Student: The target is a DUF86 domain-containing protein from Cyanophyceae: MSLNRDYASVLDIDKAISHIIEYVEGYDRASFFQDSKTQSAVIYQIAIIGEATKRLSQEYRTKYPEIAWSLMAGMRDKLVHDYDNLDLERIWMTVSQAIPDLSNKLKPLLDEINQSWYIPE

The starting nanobody, numbered sequentially along its chain, is: QWQLVESGGGLVQAGGSLRLSCTASGFTKRNIGMGWYRQTAGNEREWVALINGAGSTQYADSVKGRFTISRDNAKNTVYLQMNSLKPEDTAVYYCTARTLTRSGRTYEYWGQGTPVTVSS

Co-folded model of the target and the binder:
């Protein structure tokens, strides 16, 4: 039961990552900085990543020490300052570099979940 | 409201082909797999094919080599290409989707079914 809760959190993280990658596809830094709608959408997904990470058990986090769980849990707070003041440079670095890196690091976790999916009786 | 909508069923002669599709709406989160079951009159539903979130597929022995399951991740749609159909493939075909709740409970959704009749 608690392992399935961790799986659900990982699936939520993966979906949010997929959304971010999709939203910024074809963007560079300049085009991202000019698109406040996409900026808002990305920040929302980053908040989802943080909330889903906070739901992971400590036991599960210790199975995958290569993932910076604490950094993920606080990700939104580092990017938004004083009453929605955005650090666009840090957001861009996050979506262009950190998010793709995290996507790759989650693949073993997704493989684990896929091996546990429903088996016909 | 959460729905699975099937289409593509009908009447076909033995040796023919049909393509079923199923679109899931309203429950795109934490979907771990989709698939097809079928039911003949007087029998329990039997598994036909499953596809998981990673694209891995499994087939019942009775359909291996004849049926192909595939999916469009962006649309939450699953397809069943049925080739070399036999009269014993006659059944109501049901789409299913399996999800996890945030608490990790499993839940299965079922479509209303699409009838397939294979005449000899």
């Amino acid at each position: 039961m608690s392992l399935n809760r961790d799986y659900a959190s990982v699936l939520d993280i993966d979906k949010a990552i997929s959304h971010i990658i999709e939203y910024v596809e074809g963007y560079d830094r300049a085009s991202f900085f000019q698109d406040s709608k996409t900026q808002s959408a990305v920040i929302y997904q980053i908040a989802i990543i943080g909330e889903a990470t906070k739901r992971l058990s400590q036991e599960y986090r210790t199975k995958y020490p290569e993932i910076a769980w604490s950094l993920m849990a606080g990700m939104r707070d580092k990017l938004v300052h004083d009453y929605d003041n955005l650090d666009l440079e840090r957001i861009w670095m996050t979506v262009s570099q950190a998010i793709p890196d995290l996507s790759n690091k989650l693949k073993p976790l997704l493989d684990e979940i896929n091996q546990s999916w429903y088996i016909p009786e | 409201q959460w729905q699975l909508v099937e289409s593509g069923g009908g009447l076909v002669q033995a040796g023919g082909s049909l393509r079923l599709s199923c679109t899931a709406s309203g429950f795109t989160k934490r979907n771990i797999g989709m698939g097809w079951y079928r039911q003949t009159a007087g029998n329990e539903r039997e598994w036909v094919a499953l596809i998981n979130g990673a694209g891995s597929t499994q087939y019942a022995d009775s359909v291996k080599g004849r049926f192909t399951i595939s999916r469009d991740n962006a649309k939450n749609t699953v397809y069943l290409q049925m080739n070399s159909l036999k009269p014993e493939d006659t059944a109501v075909y049901y789409c299913t989707a399996r999800t996890l709740t945030r608490s990790g409970r499993t839940y299965e959704y079922w479509g209303q079914g699409t009838p397939v009749t294979v005449s000899s």

Tutor: Every structure and binding outcome here is predicted from modeled complexes rather than measured.

Student: What happens with Q58K in the binder's CDR2, where the glutamine grazes target I119?

Tutor: It comes out ahead in the prediction and becomes the working design. Lysine rests against target W117 and I119, probably because its longer hydrocarbon stem can cover these nonpolar side chains.

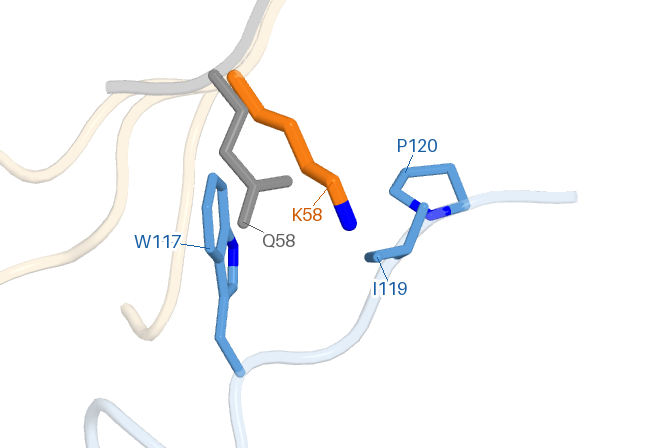
Q58K is shown with the old side chain in gray, the new in orange, and target W117, I119 and P120 in blue. Here and below, any dashes link polar atoms that lie close in one sampled model; a bond that most other predictions lack is treated as absent in the text.

Student: And I32L in CDR1? The isoleucine lightly touches target L11 and W117.

Tutor: This variant also comes out ahead, so L32 joins K58 in the working design. Leucine brushes target L11 and I113. Its different branching may fit better, though such faint contacts do not explain the gain.

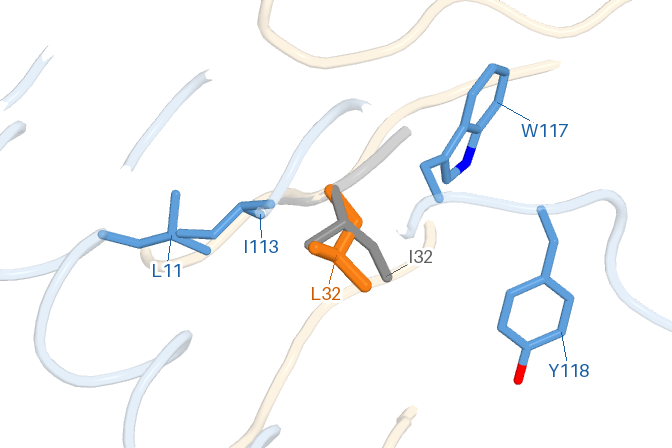
I32L is shown with target L11, I113, W117 and Y118.

Student: In CDR3, L100 lies against the target helix at N4, Y7 and A8. How does L100I fare?

Tutor: It falls far behind in the prediction, with no reliable placement of the binder. Isoleucine is similarly hydrophobic but branches nearer the backbone, so shape seems to matter here.

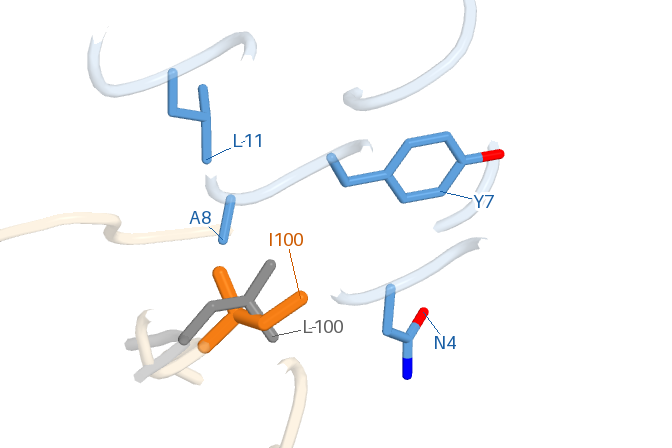
L100I appears beside target N4, Y7, A8 and L11.

Student: What about R30D, I51V and S103N together? Binder R30 packs against target A8, L11 and D12, forming a salt bridge with D12. Binder I51 and S103 graze target W117 and R5, respectively.

Tutor: The combination comes out far behind, and its binding position is uncertain. Aspartate at 30 would face another negative charge in target D12. That is a plausible cause, but this variant cannot separate the three substitutions.

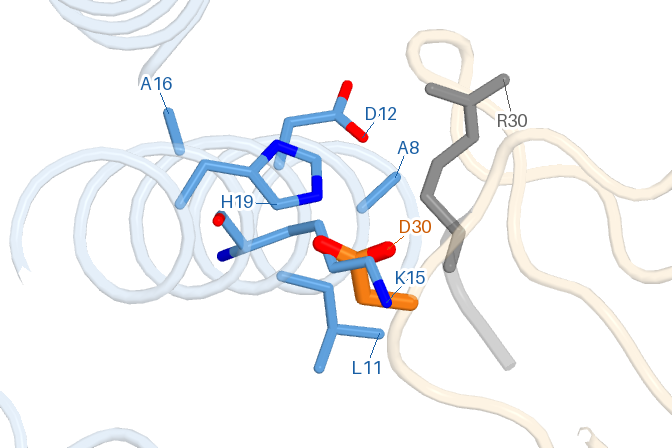
R30D is overlaid on the working design's pose, with target A8, L11, D12, K15, A16 and H19.

Student: Consider G55L, K58M and R98L. Binder G55 has no steady partner, and K58 rests on target W117. Binder R98 hydrogen-bonds to the backbone of target Y118 and leans on P120.

Tutor: That variant comes out behind. L55 still has no steady partner, M58 keeps target W117, and L98 meets target Y118 and P120. Binder L50 also gains contact with that proline. Leucine's side chain cannot replace arginine's hydrogen bond, which may outweigh the added packing, though the other substitutions could contribute.

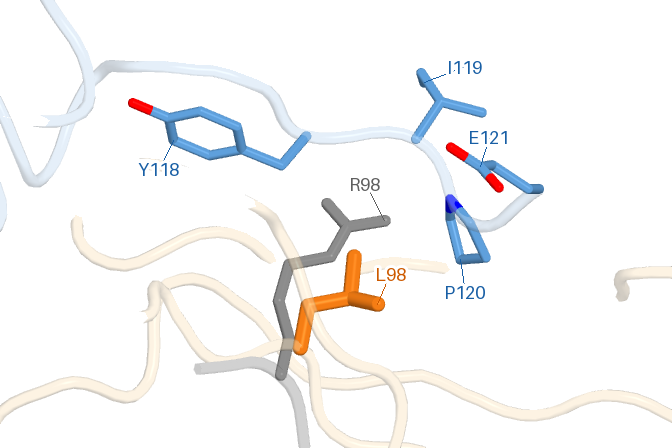
R98L is shown with target Y118, I119, P120 and E121.

Student: How about S56N, K58F and L100I? Binder S56 skims target W117, K58 lies against that same tryptophan, and L100 meets target N4, Y7 and A8.

Tutor: The prediction puts this far behind, without a dependable complex. L100I does that alone, so we learn little about asparagine at 56 or phenylalanine at 58.

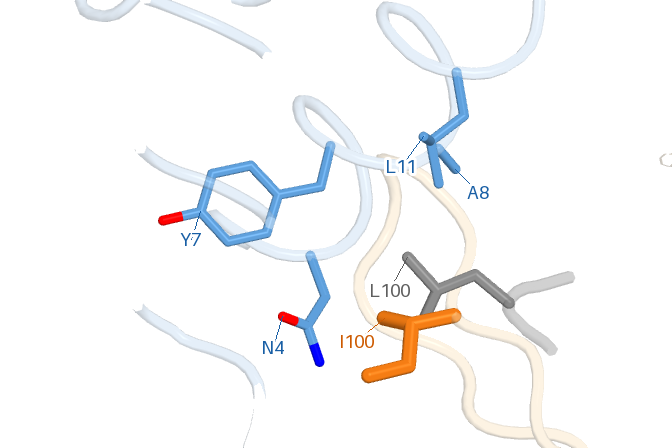
L100I is overlaid on the working design's pose, with target N4, Y7, A8 and L11.

Student: What of N52D, G104S and T106V? Binder N52 sits against target W117, G104 grazes target N4 and R5, and T106 has no consistent contact.

Tutor: Together they come out far behind, leaving the binder's placement unresolved. A charge beside the tryptophan could be costly, or the loop may need glycine's flexibility. Neither explanation is isolated here.

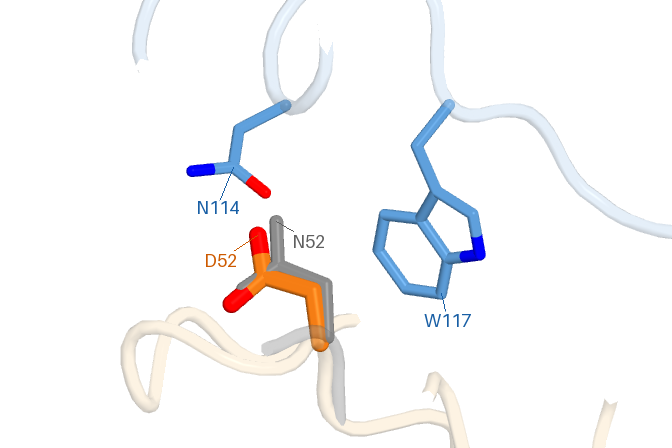
N52D is overlaid on the working design's pose, with target N114 and W117.

Student: Binder T101, in CDR3, only brushes target A8. What does T101I do?

Tutor: It lands far behind in the prediction, with no trustworthy binding arrangement. That light contact does not explain so large a loss. Perhaps the threonine hydroxyl helps shape the loop.

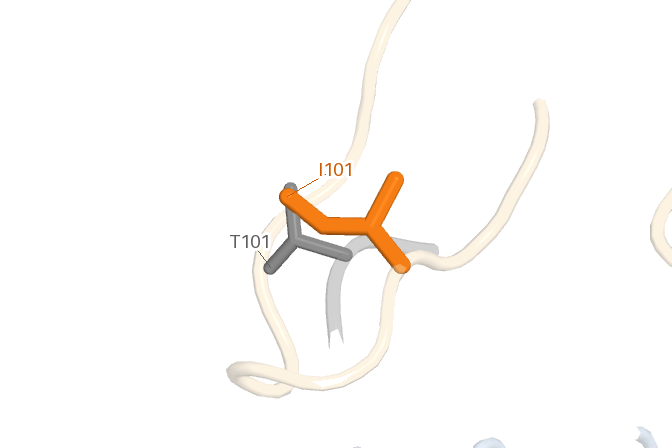
T101I is shown with no target residue close enough to be drawn.

Student: And K58Q, which restores glutamine where the binder's lysine lies on target W117?

Tutor: This comes out far behind the working design, and the binder finds no clear position. Lysine's packing seems useful in this sequence context, although that contact hardly accounts for the size of the drop.

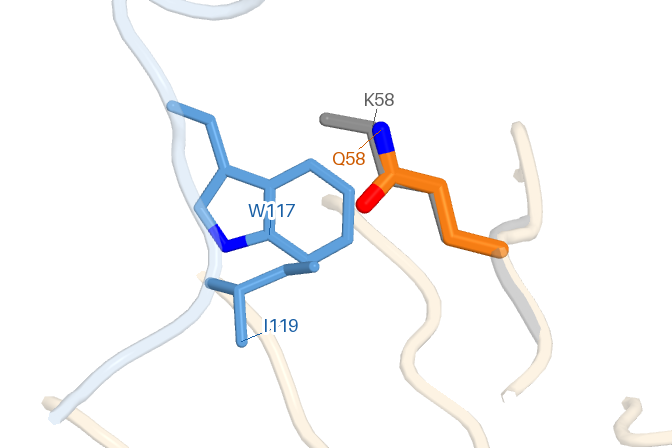
K58Q is overlaid on the working design's pose, with target W117 and I119.

Student: Suppose S56N and L100I come with K58M. Binder S56 grazes target W117 and K58 rests on it, while L100 sits against target N4, Y7 and A8.

Tutor: Again the variant comes out far behind, with an unreliable pose. Every variant containing L100I shares this result, whether position 58 holds lysine, phenylalanine or methionine, which suggests that leucine is needed at 100.

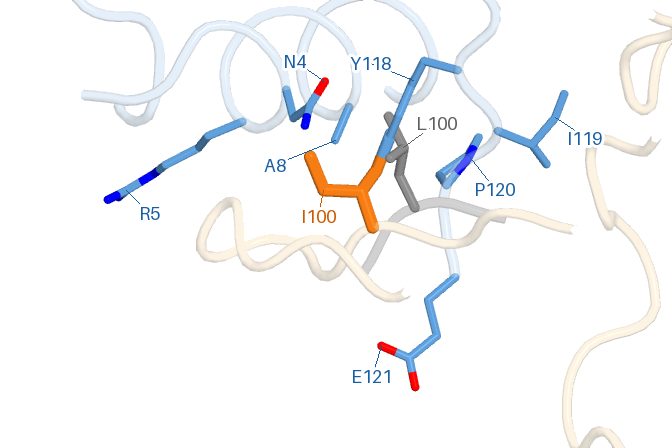
L100I appears with target N4, R5, A8, Y118, I119, P120 and E121.

Student: In CDR2, L50 contacts target W117 and I119. How does L50Y compare?

Tutor: It comes out behind in the prediction. Tyrosine settles on target P120 instead. Binder N52 and K58 lose their packing against target W117, binder L32 and L100 pick it up, and K58 gains target I119. The larger ring appears to rearrange the contacts around the tryptophan unfavorably.

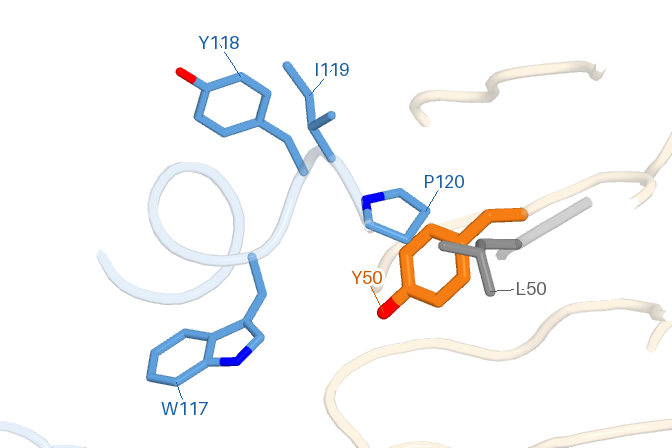
L50Y is shown with target W117, Y118, I119 and P120.

Student: What about G104W in CDR3, where glycine just reaches target N4 and R5?

Tutor: The prediction leaves it far behind, with no convincing complex. Tryptophan may crowd the target helix or prevent a backbone bend that glycine allows.

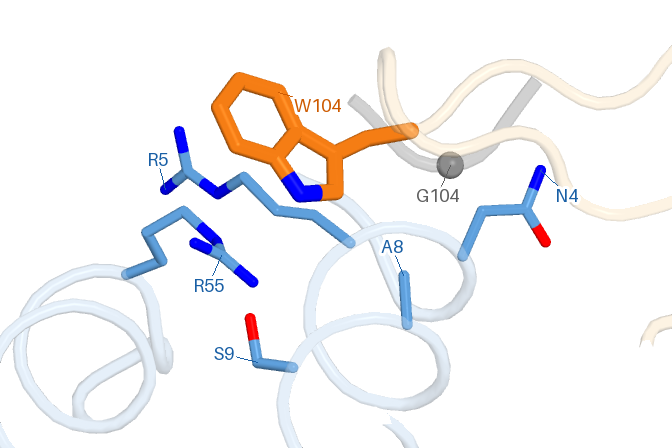
G104W appears with target N4, R5, A8, S9 and R55.

Student: Binder A54, in CDR2, sits against target N114. What happens with A54M?

Tutor: That variant comes out behind. Methionine reaches target L110 as well as N114, but binder K58 loses its packing on target W117. The longer side chain may gain its local contact by disturbing a more useful one.

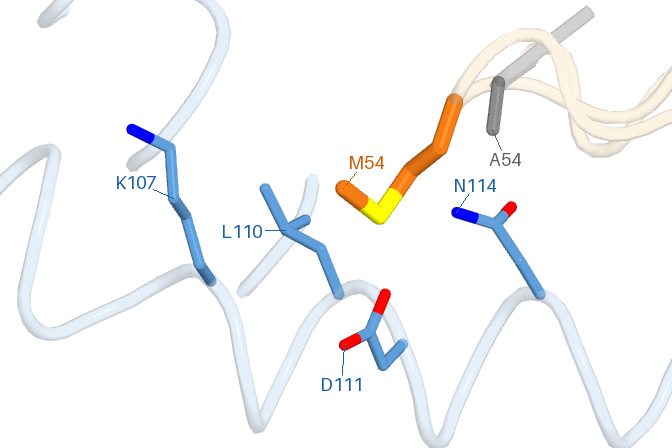
A54M is shown with target K107, L110, D111 and N114.

Student: Take L32M, N52F and S103E. Binder L32 brushes target L11 and I113, N52 rests on target W117, and S103 skims target R5.

Tutor: The set comes out behind, and the binder shifts. M32 and F52 both meet target W117, F52 also meets target N114, and E103 grazes target M1 and R5. Binder W47 gains a hydrogen bond to the target's P120 backbone, and S56 gains one to target N114. Binder R98 now contacts the tryptophan while K58 loses it. The shifted arrangement seems a poorer fit, but no single substitution can be blamed.

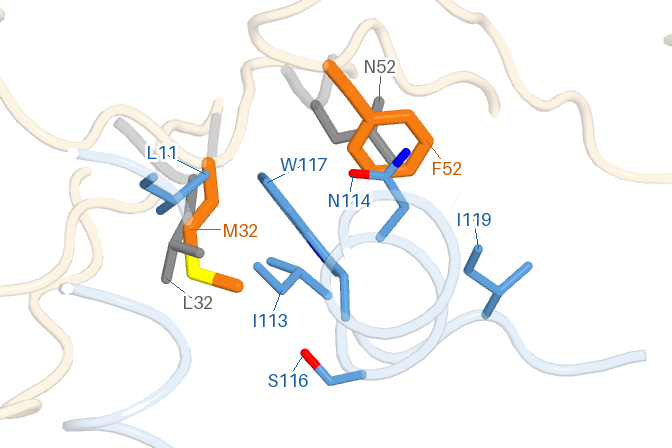
N52F and L32M appear with target L11, I113, N114, S116, W117 and I119.

Student: And R98L, T106V and Y107P, all in CDR3? R98 hydrogen-bonds to the target's Y118 backbone and contacts P120, while the other two lack steady partners.

Tutor: They come out far behind in the prediction, with no settled placement. Arginine's hydrogen bond is removed and proline restricts the backbone, so lost contact and altered loop shape are both possible causes.

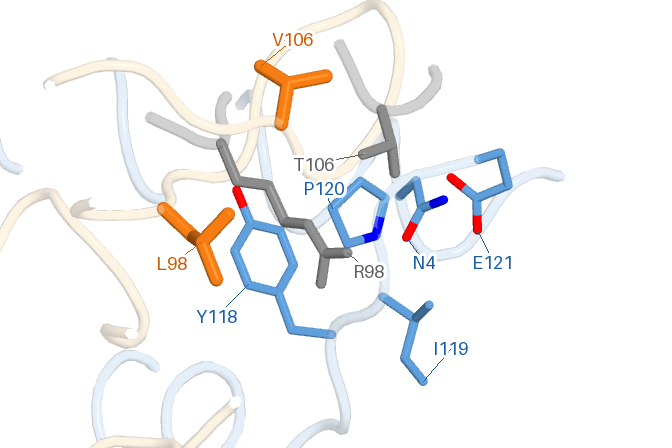
R98L and T106V are shown with target N4, Y118, I119, P120 and E121.

Student: What does L32Y do, given the binder leucine's light contact with target L11 and I113?

Tutor: It falls far behind, and its binding geometry is uncertain. The space beside these aliphatic residues probably suits leucine better than a bulky ring with a polar tip.

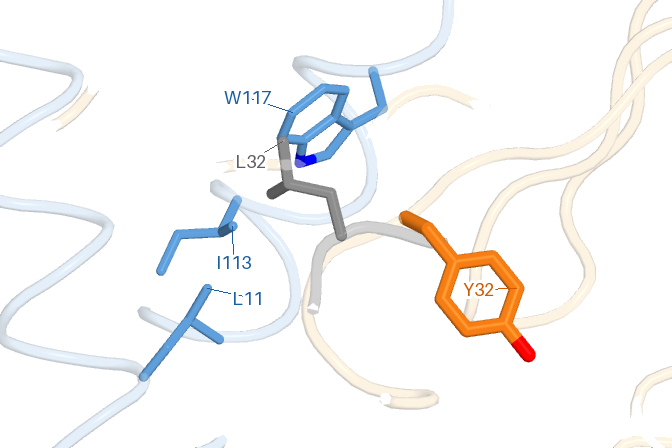
L32Y appears with target L11, I113 and W117.

Student: How about R30K in CDR1? The arginine lies along target A8, L11 and D12 and forms a salt bridge with D12.

Tutor: Lysine comes out far behind in the prediction, without a credible pose. Positive charge alone seems insufficient. Arginine's reach and its flat group of hydrogen-bond donors may both matter.

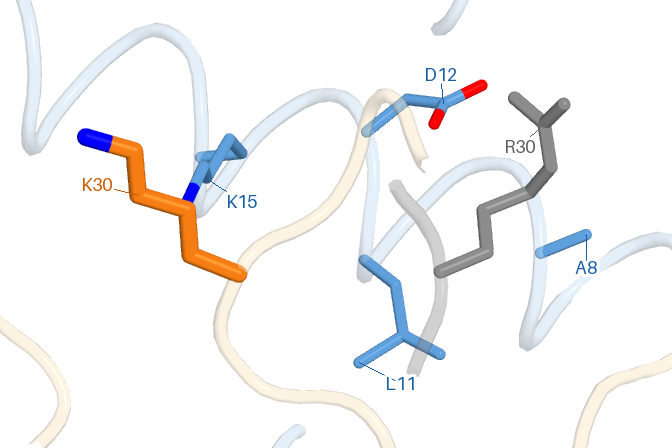
R30K is overlaid on the working design's pose, with target A8, L11, D12 and K15.

Student: What about N31I, K58Q and T106V? Binder N31 and T106 have no steady target contacts, and K58 rests on target W117.

Tutor: This variant comes out far ahead and becomes the working design. V106 nestles against target Y118, I119 and P120, Q58 keeps target W117, and I31 has no steady partner. Binder K29 gains a salt bridge with target D12.

Valine replaces threonine's hydroxyl with a methyl, which plausibly suits that nonpolar loop, while I31 might reposition CDR1. Neither can take sole credit. K58Q alone falls far behind, as do the other combinations containing T106V, so context appears important.

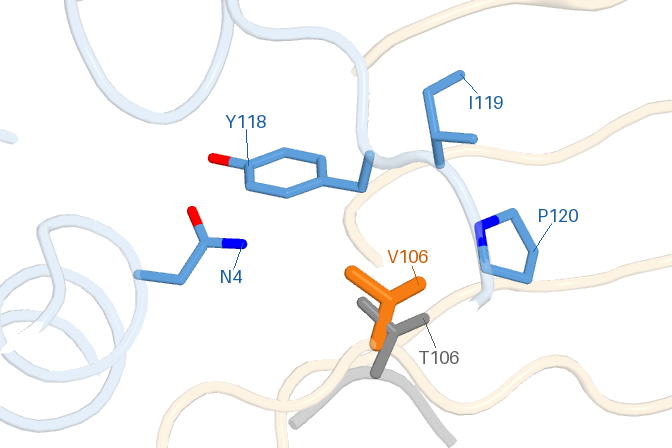
T106V is shown with target N4, Y118, I119 and P120.

Student: Which design is best overall?

Tutor: This working design, which comes out far ahead of the start in the prediction and has a confidently modeled interface. It carries N31I, I32L and T106V, with position 58 back to glutamine: QWQLVESGGGLVQAGGSLRLSCTASGFTKRILGMGWYRQTAGNEREWVALINGAGSTQYADSVKGRFTISRDNAKNTVYLQMNSLKPEDTAVYYCTARTLTRSGRVYEYWGQGTPVTVSS

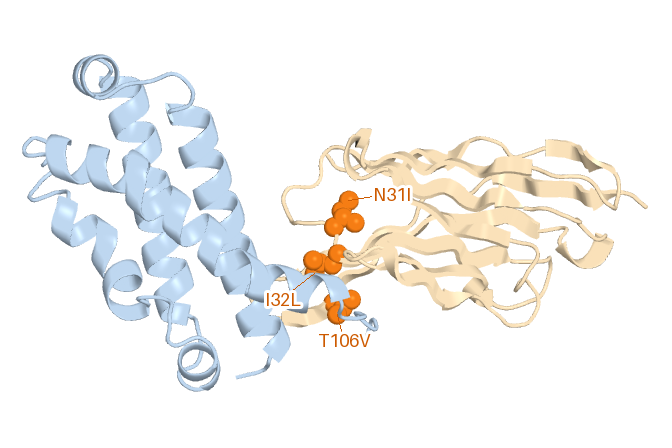
The whole final complex shows the target in pale blue and the binder in pale orange, with side chains that differ from the start as orange spheres.

Student: So what does this target want from a binder?

Tutor: Along the target's N-terminal helix, the predictions favor positive charges and well-fitted leucines. In the final model, binder K29 pairs with target D12, and R30 now pairs with target D14. Binder L32 contacts target L11, L100 covers target N4, Y7 and A8, and both leucines reach target Y118.

At the target's C-terminal loop, they favor close packing supported by backbone hydrogen bonds. Binder L50, N52, S56 and Q58 surround target W117, while binder G53 and A54 bond to the backbone of nearby N114. Binder R98 bonds to the target's Y118 backbone, and a small hydrophobe, V106, covers target Y118 through P120. Glutamine at 58 is favored only alongside I31 and V106, and without them lysine does better.

The predictions argue against replacing binder R30, putting isoleucine at 100 or 101, or adding bulk at 32, 50, 54 or 104. Even a substitution that preserves charge or hydrophobicity can be costly when it changes the shape.